An arginine on a β-strand, with two leucines beside it, is the most distinctive feature of this site on a carboxypeptidase regulatory-like domain-containing protein from Cytophagales. Our starting point is a helical minibinder of 66 residues. The structures and binding outcomes here are all computed, with no experimental measurement behind them.

Target: MNLLTQLILSLIFLAFAPQNQQAPAASQGILGTITLREGNFMPGPNRKDKMQPVAAGKIAPREIFVYELTNLKQVKANGPFYSELKSNLVAKVVSGEDGLFRVDLKPGKYSVFSKEPGGLFANRLDGDGNIYPVEVTESRLTLIDFIIDYNASY

Starting binder: MSELEKFLKELAEKAKKEGVSEEELEELIEEFLEENPDFIPFGDGPYAFESAKKILKYLIKELAAQ

A model of the two together, with the target as the first chain:
Amino acid sequence: MNLLTQLILSLIFLAFAPQNQQAPAASQGILGTITLREGNFMPGPNRKDKMQPVAAGKIAPREIFVYELTNLKQVKANGPFYSELKSNLVAKVVSGEDGLFRVDLKPGKYSVFSKEPGGLFANRLDGDGNIYPVEVTESRLTLIDFIIDYNASY
Amino acid sequence: MSELEKFLKELAEKAKKEGVSEEELEELIEEFLEENPDFIPFGDGPYAFESAKKILKYLIKELAAQ
Repeated sequence: MNLLTQLILSLIFLAFAPQNQQAPAASQGILGTITLREGNFMPGPNRKDKMQPVAAGKIAPREIFVYELTNLKQVKANGPFYSELKSNLVAKVVSGEDGLFRVDLKPGKYSVFSKEPGGLFANRLDGDGNIYPVEVTESRLTLIDFIIDYNASY
Repeated sequence: MSELEKFLKELAEKAKKEGVSEEELEELIEEFLEENPDFIPFGDGPYAFESAKKILKYLIKELAAQ
């Protein structure tokens, strides 16, 4: 493989939707918070002197399922709930009492879901139809805030 | 190195070498996030701030334990 081919492969990697938030770690994977939102969540005005920590909703343990990057073409969708995934399950984790979870993963691209009564839940799509895409890179943790909001009003 | 990575590494090094109380750790994290809102990893809003605090505290403790 010559230098030009290596440069082209590097540019192709950079063309994938890179994550904005990562942190160095001894291993690689996902570090996330889980927030359950129910009821009415109305946005209010924010001022600097009023920007305080606010409860992120209720915290409850949840099963988090990590799949290989999964596209809408590979699933049966019902709103934000998915079933019959043709992609492979890579990992499962149960969040802690503080709403944190960590899963160690090989570098690659993944889709993140919570297991809910209606199926696998995710509330994000990218512009290519990938469901809750998360990229993991070597020796870093990808940071996510996984919001479970199918019972919330916005 | 980003300002977030610099903050995490510097505070983890302080915690490893001198120790940092839970109260001081939380205060320094809140100050960083208030001064650097663009680094709140989850976008905006009051819920993202609290989640970011939890994440940064975890990362600092993990780095300090290495």

The binder lays its third helix across the target's strands, from R37 at one end, past T33 and L31, to that arginine, R102. The binder's loop residues P41 and F42 cover target L143, and its E5 pairs with target R140. Each design is compared with the parent sequence, meaning the best so far.

## Design 1: Y58R/E62D

Binder Y58 lies against target L31, L100 and R102 and hydrogen-bonds to the arginine, while binder E62 forms a salt bridge with it. With Y58R/E62D applied, predicted binding is greatly reduced.

No reliable placement of the binder emerges. A positive charge beside R102 and a shorter acid could both hurt, but their effects cannot be separated here.

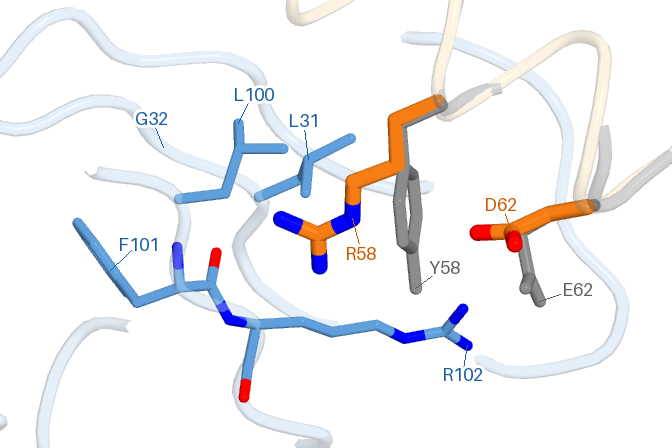
Y58R/E62D laid onto the parent's pose near target L31, L100 and R102, with old side chains gray, new ones orange and target residues blue. These views use one predicted model apiece and draw its polar contacts as dashes; only those that persist from model to model count as bonds in the text.

## Design 2: Y58M

Y58M changes only the tyrosine that sits between the target's leucines and R102. On this prediction, the swap would make binding much weaker.

Again the binding mode is uncertain. Methionine is hydrophobic, but it has neither a flat ring nor a hydroxyl, so hydrophobicity alone seems insufficient here.

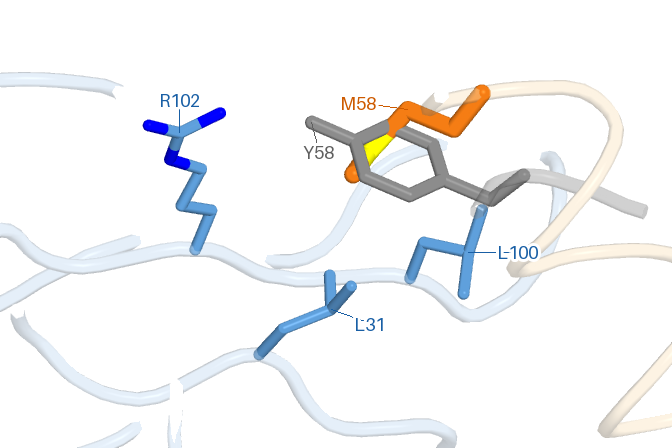
Y58M with target L31, L100 and R102.

## Design 3: S51L/E62V

Binder S51 touches target T33 and hydrogen-bonds to D145, and binder E62 pairs with R102. Per the model, S51L/E62V probably lowers affinity sharply.

The complex has no dependable geometry to inspect. Neither new side chain can make the old polar interaction, and leucine may crowd the serine's space. Either swap could be responsible.

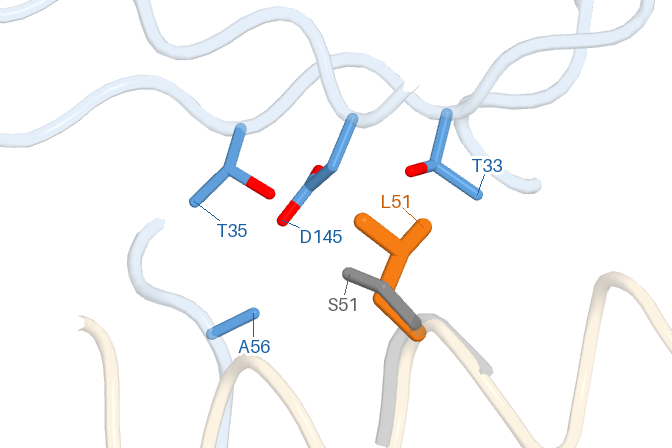
S51L laid onto the parent's pose, with target T33, T35 and D145.

## Design 4: Y58F

Y58F removes just the hydroxyl from the binder ring that meets target L31, L100 and R102. With it applied, modelled binding is reduced.

The binder shifts, and F58 keeps L31 and R102 but loses L100 and the hydrogen bond. The ring seems enough to preserve a defined complex, with the hydroxyl adding to its strength.

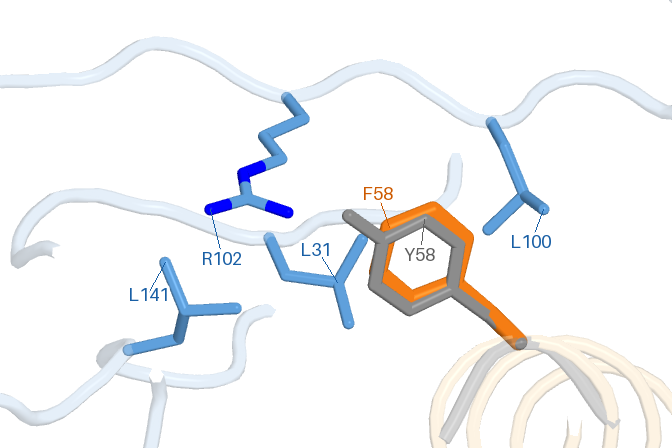
Y58F with target L31, L100 and R102, the old binder laid onto the new pose.

## Design 5: E34Y

E34, on the binder's second helix, has no lasting contact with the target. On this prediction, E34Y would make binding stronger, and the design becomes the parent sequence.

The tyrosine makes no lasting contact either, although binder F39 now reaches target Q21. The effect may be indirect, through the binder's own fold, but the contacts do not settle it.

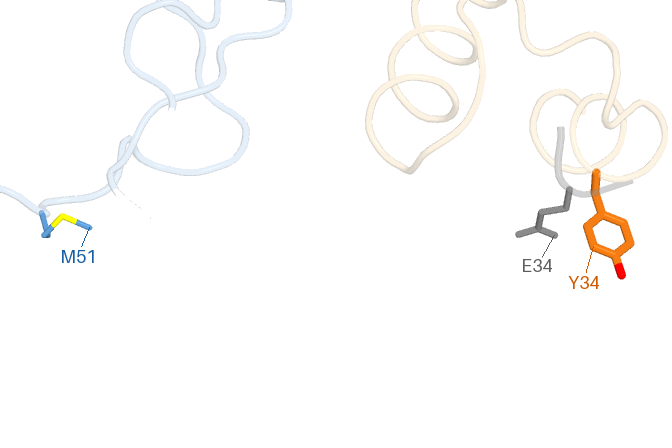
E34Y with target M51.

## Design 6: Y58F in the E34Y background

In the new parent, binder Y58 still meets target L31, L100 and R102 and hydrogen-bonds to the last. Per the model, Y58F probably lowers affinity.

This time the ring keeps all its neighbours and only the hydrogen bond goes. That is cleaner evidence that the hydroxyl itself contributes.

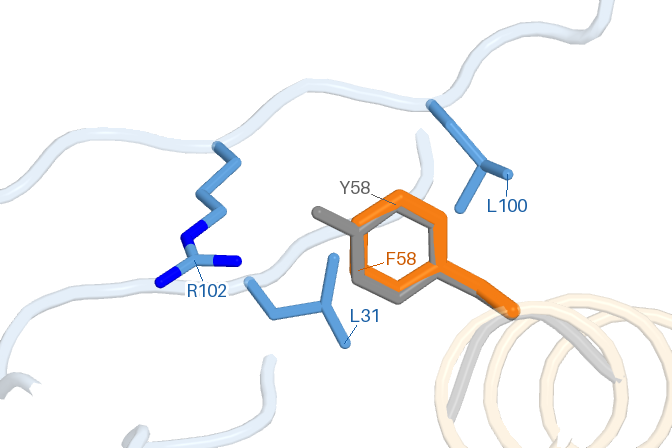
Y58F with target L31, L100 and R102, the old binder laid onto the new pose.

## Design 7: D38E/Q66E

Binder D38, in a loop, grazes target Q21, and the terminal Q66 grazes target A26. With D38E/Q66E applied, predicted binding is reduced.

Neither glutamate holds on to the target. The binder moves, and its F39 and P41 come away from Q21. The longer side chain at 38 may disturb the loop, but the swap at 66 could contribute just as well.

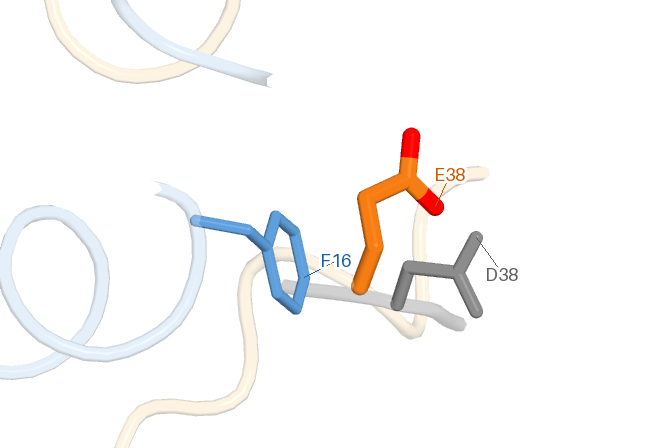
D38E with target F16, the old binder laid onto the new pose.

## Design 8: K54R

Binder K54 rests against target T33 and hydrogen-bonds to the backbone of D98. On this prediction, K54R would make binding weaker.

The arginine keeps both interactions, adds a contact with target I59 and hydrogen-bonds to T35. However, the binder shifts, separating its E5 from target P24 and its F39 and P41 from Q21. Accommodating the larger group may cost more across the interface than it gains locally.

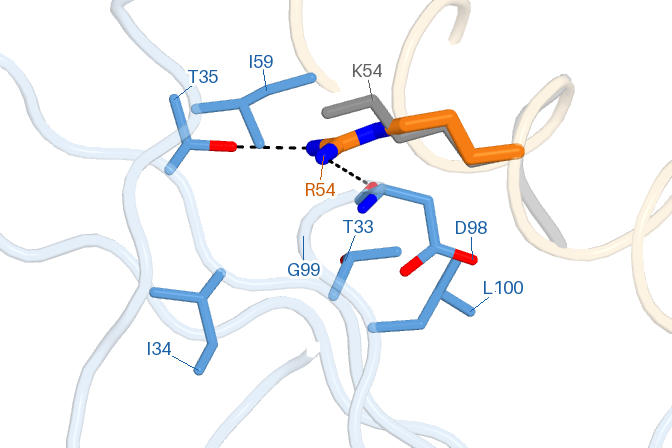
K54R with target T33, T35, I59 and D98, the old binder laid onto the new pose.

## Design 9: L59W

Binder L59 sits in a hydrophobic patch made by target A23, L31 and L143. Per the model, L59W probably lowers affinity.

The binder adopts a different pose, with W59 against target L31, L100, F101 and R102 and hydrogen-bonded to the backbone of G32. The indole is probably too large for the leucine's niche, and its new home is the surface that binder Y58 used.

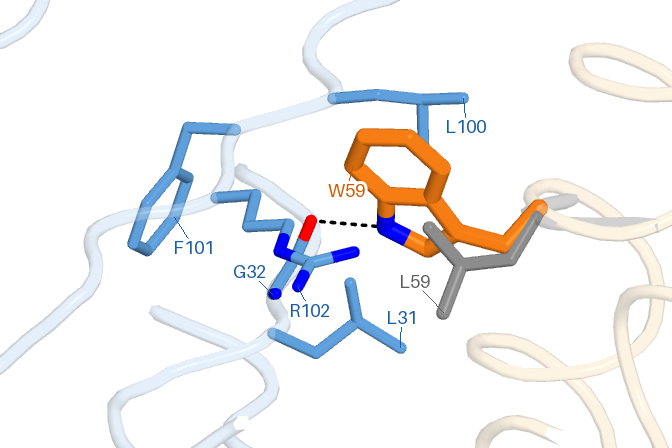
L59W with target L31, G32, L100, F101 and R102, the old binder laid onto the new pose.

## Design 10: Y47K

Binder Y47, early in the third helix, touches target T35 in this parent. With Y47K applied, computed binding is reduced.

The lysine still reaches T35, but it brings a positive charge close to target R37, and the pose shifts. Repulsion is the likely explanation.

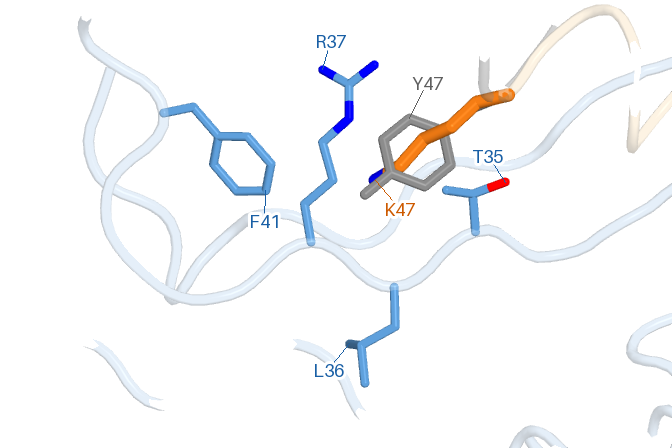
Y47K with target T35, R37 and F41.

## Design 11: E26D/L33M

Binder E26 and L33 are both on the second helix, and neither contacts the target consistently. On this prediction, E26D/L33M would make binding stronger, so both swaps join E34Y in the parent sequence.

The new residues also stay clear of the target. The binder shifts, its F39 and P41 leave target Q21, and its Y47 leaves T35. These contacts do not explain the gain, and neither swap can be singled out. They also caution against blaming designs 7 and 8 on the loss of Q21 alone.

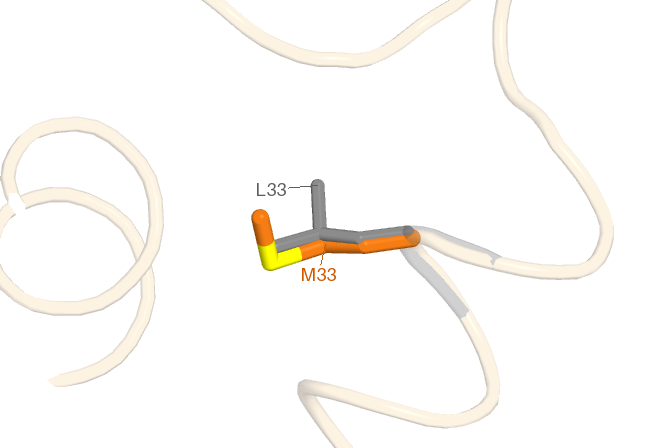
L33M, the old binder laid onto the new pose, with no target residue close enough to draw.

## Design 12: K54H/Y58S

Binder K54 touches target T33 and bonds to the D98 backbone, while Y58 covers L31 and L100 and bonds to R102. Per the model, K54H/Y58S probably lowers affinity drastically.

No trustworthy pose is found. Serine has a hydroxyl but lacks the tyrosine's reach and surface, and histidine may fall short of D98. The result fits the earlier sensitivity at 58, though it does not isolate that position.

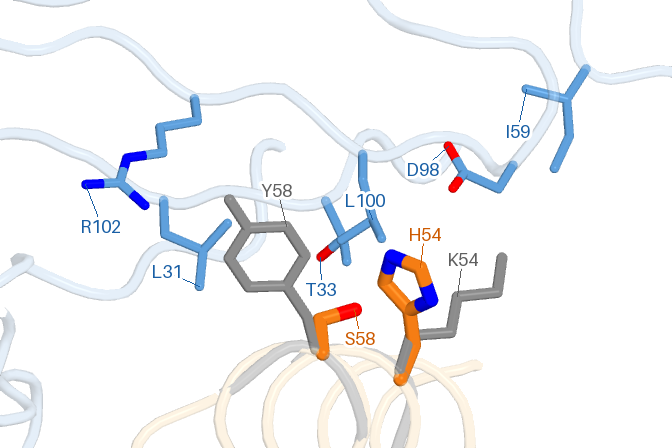
K54H/Y58S laid onto the parent's pose, with target L31, T33, D98, L100 and R102.

## Design 13: I55M

Binder I55 occupies the middle of the interface, against target L31, G32, T33 and L143. With I55M applied, predicted binding is reduced.

The methionine loses T33, and the binder shifts. The backbone of binder D38 gains a hydrogen bond to target Q21, but binder P41 and F42 leave L143, and Y47 leaves target F41. A longer, unbranched side chain may seat the helix less well than a compact, β-branched one.

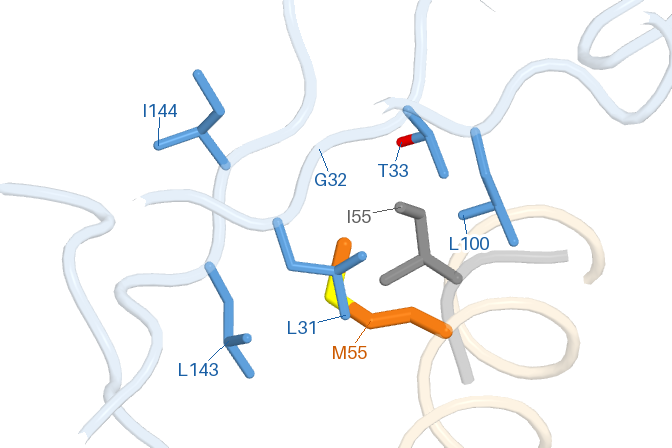
I55M with target L31, G32, T33 and L143.

## Design 14: Y58E

Y58E puts an acid in place of the binder ring that covers target L31 and L100 and bonds to R102. On this prediction, it would make binding far weaker.

The binder has no well-defined position on the target. Glutamate could in principle pair with R102, but it would put a charge against the leucines, where an aromatic surface appears to be needed.

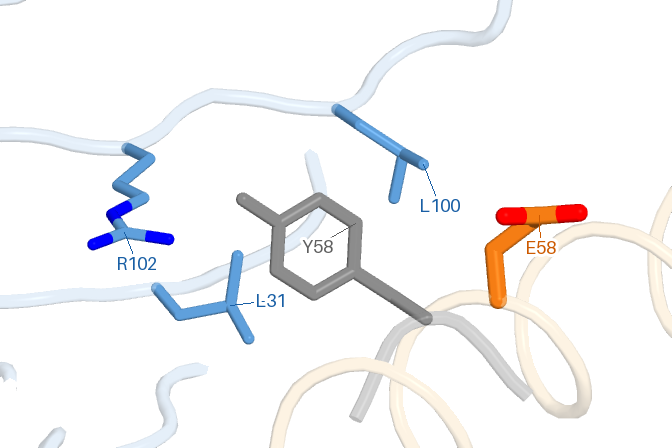
Y58E with target L31, L100 and R102.

## Design 15: L4M/Y47E

Binder L4, on the first helix, has no regular target contact, and Y47 now lies against target R37, F41 and P53. Per the model, L4M/Y47E probably boosts affinity, and both swaps enter the parent sequence.

E47 contacts target T35, R37 and M51 and forms a salt bridge with R37, while M4 just brushes target Q22, A23 and L143. Charge complementarity at 47 would fit the opposite result with lysine, but M4 may share the credit.

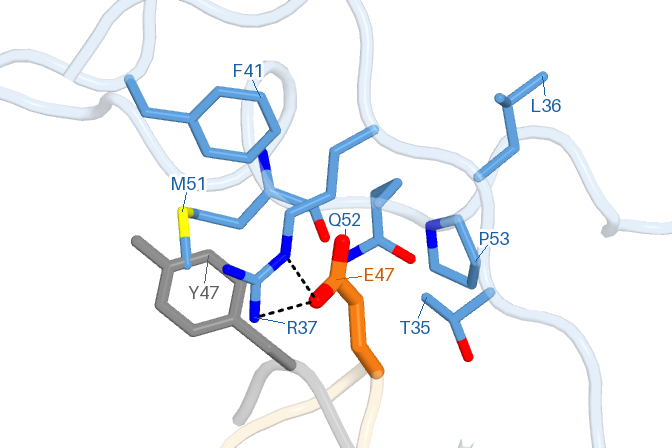
Y47E with target T35, R37, F41, M51 and P53.

## Design 16: I55V

I55V trims a carbon from the binder side chain that meets target L31, G32, T33 and L143. With it applied, predicted binding is roughly maintained, and the parent sequence stays as it is.

The valine keeps L31 and L143 but loses G32 and T33, apparently at little cost. This suggests that methionine's problem was its length or shape, more than the missing T33 contact.

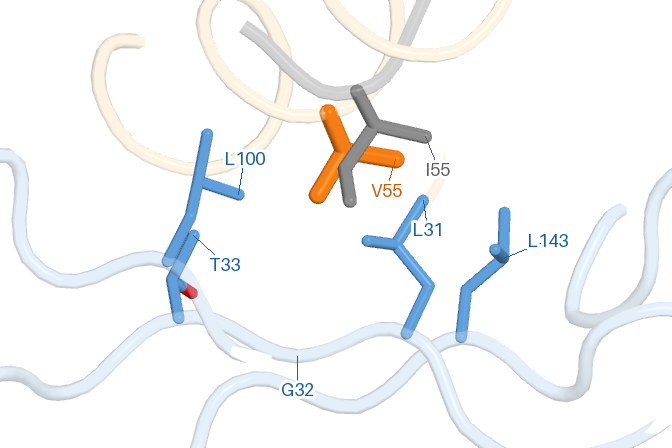
I55V with target L31, G32, T33 and L143.

## What the target asks of a binder

The best overall is design 15, which carries L4M/E26D/L33M/E34Y/Y47E. It is predicted to bind far better than the starting binder, and its interface is modelled with confidence.

Final binder: MSEMEKFLKELAEKAKKEGVSEEELDELIEEFMYENPDFIPFGDGPEAFESAKKILKYLIKELAAQ

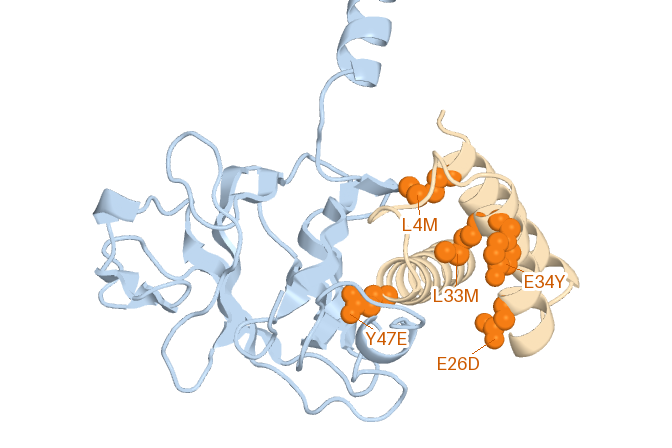
The final complex, with the target pale blue, the binder pale orange and the side chains that differ from the start as orange spheres.

The predictions favor tyrosine at binder position 58 above all, with its ring on target L31 and L100 and its hydroxyl bonded to R102. Phenylalanine falls short, and every design without an aromatic ring there loses a defined pose. Next to it, they favor compact aliphatic residues over target L31 and L143: isoleucine or valine at 55 and leucine at 59. Methionine at 55 and tryptophan at 59 are best avoided.

Around that core, the favored binder presents acids to the target's arginines, with E47 at R37, E62 at R102 and E5 at R140, and avoids a positive charge at 47. Lysine is preferred to arginine at 54, where it reaches the target's D98 backbone. Binder S51 bonds to target T35 and D145, and the binder's P41 and F42 cover L143. The case for S51, E47 and E62 rests partly on paired swaps, and E5, P41 and F42 are never varied. The predictions also favor E34Y and E26D/L33M on the second helix, although these residues make no steady contact with the target and the reason remains unclear.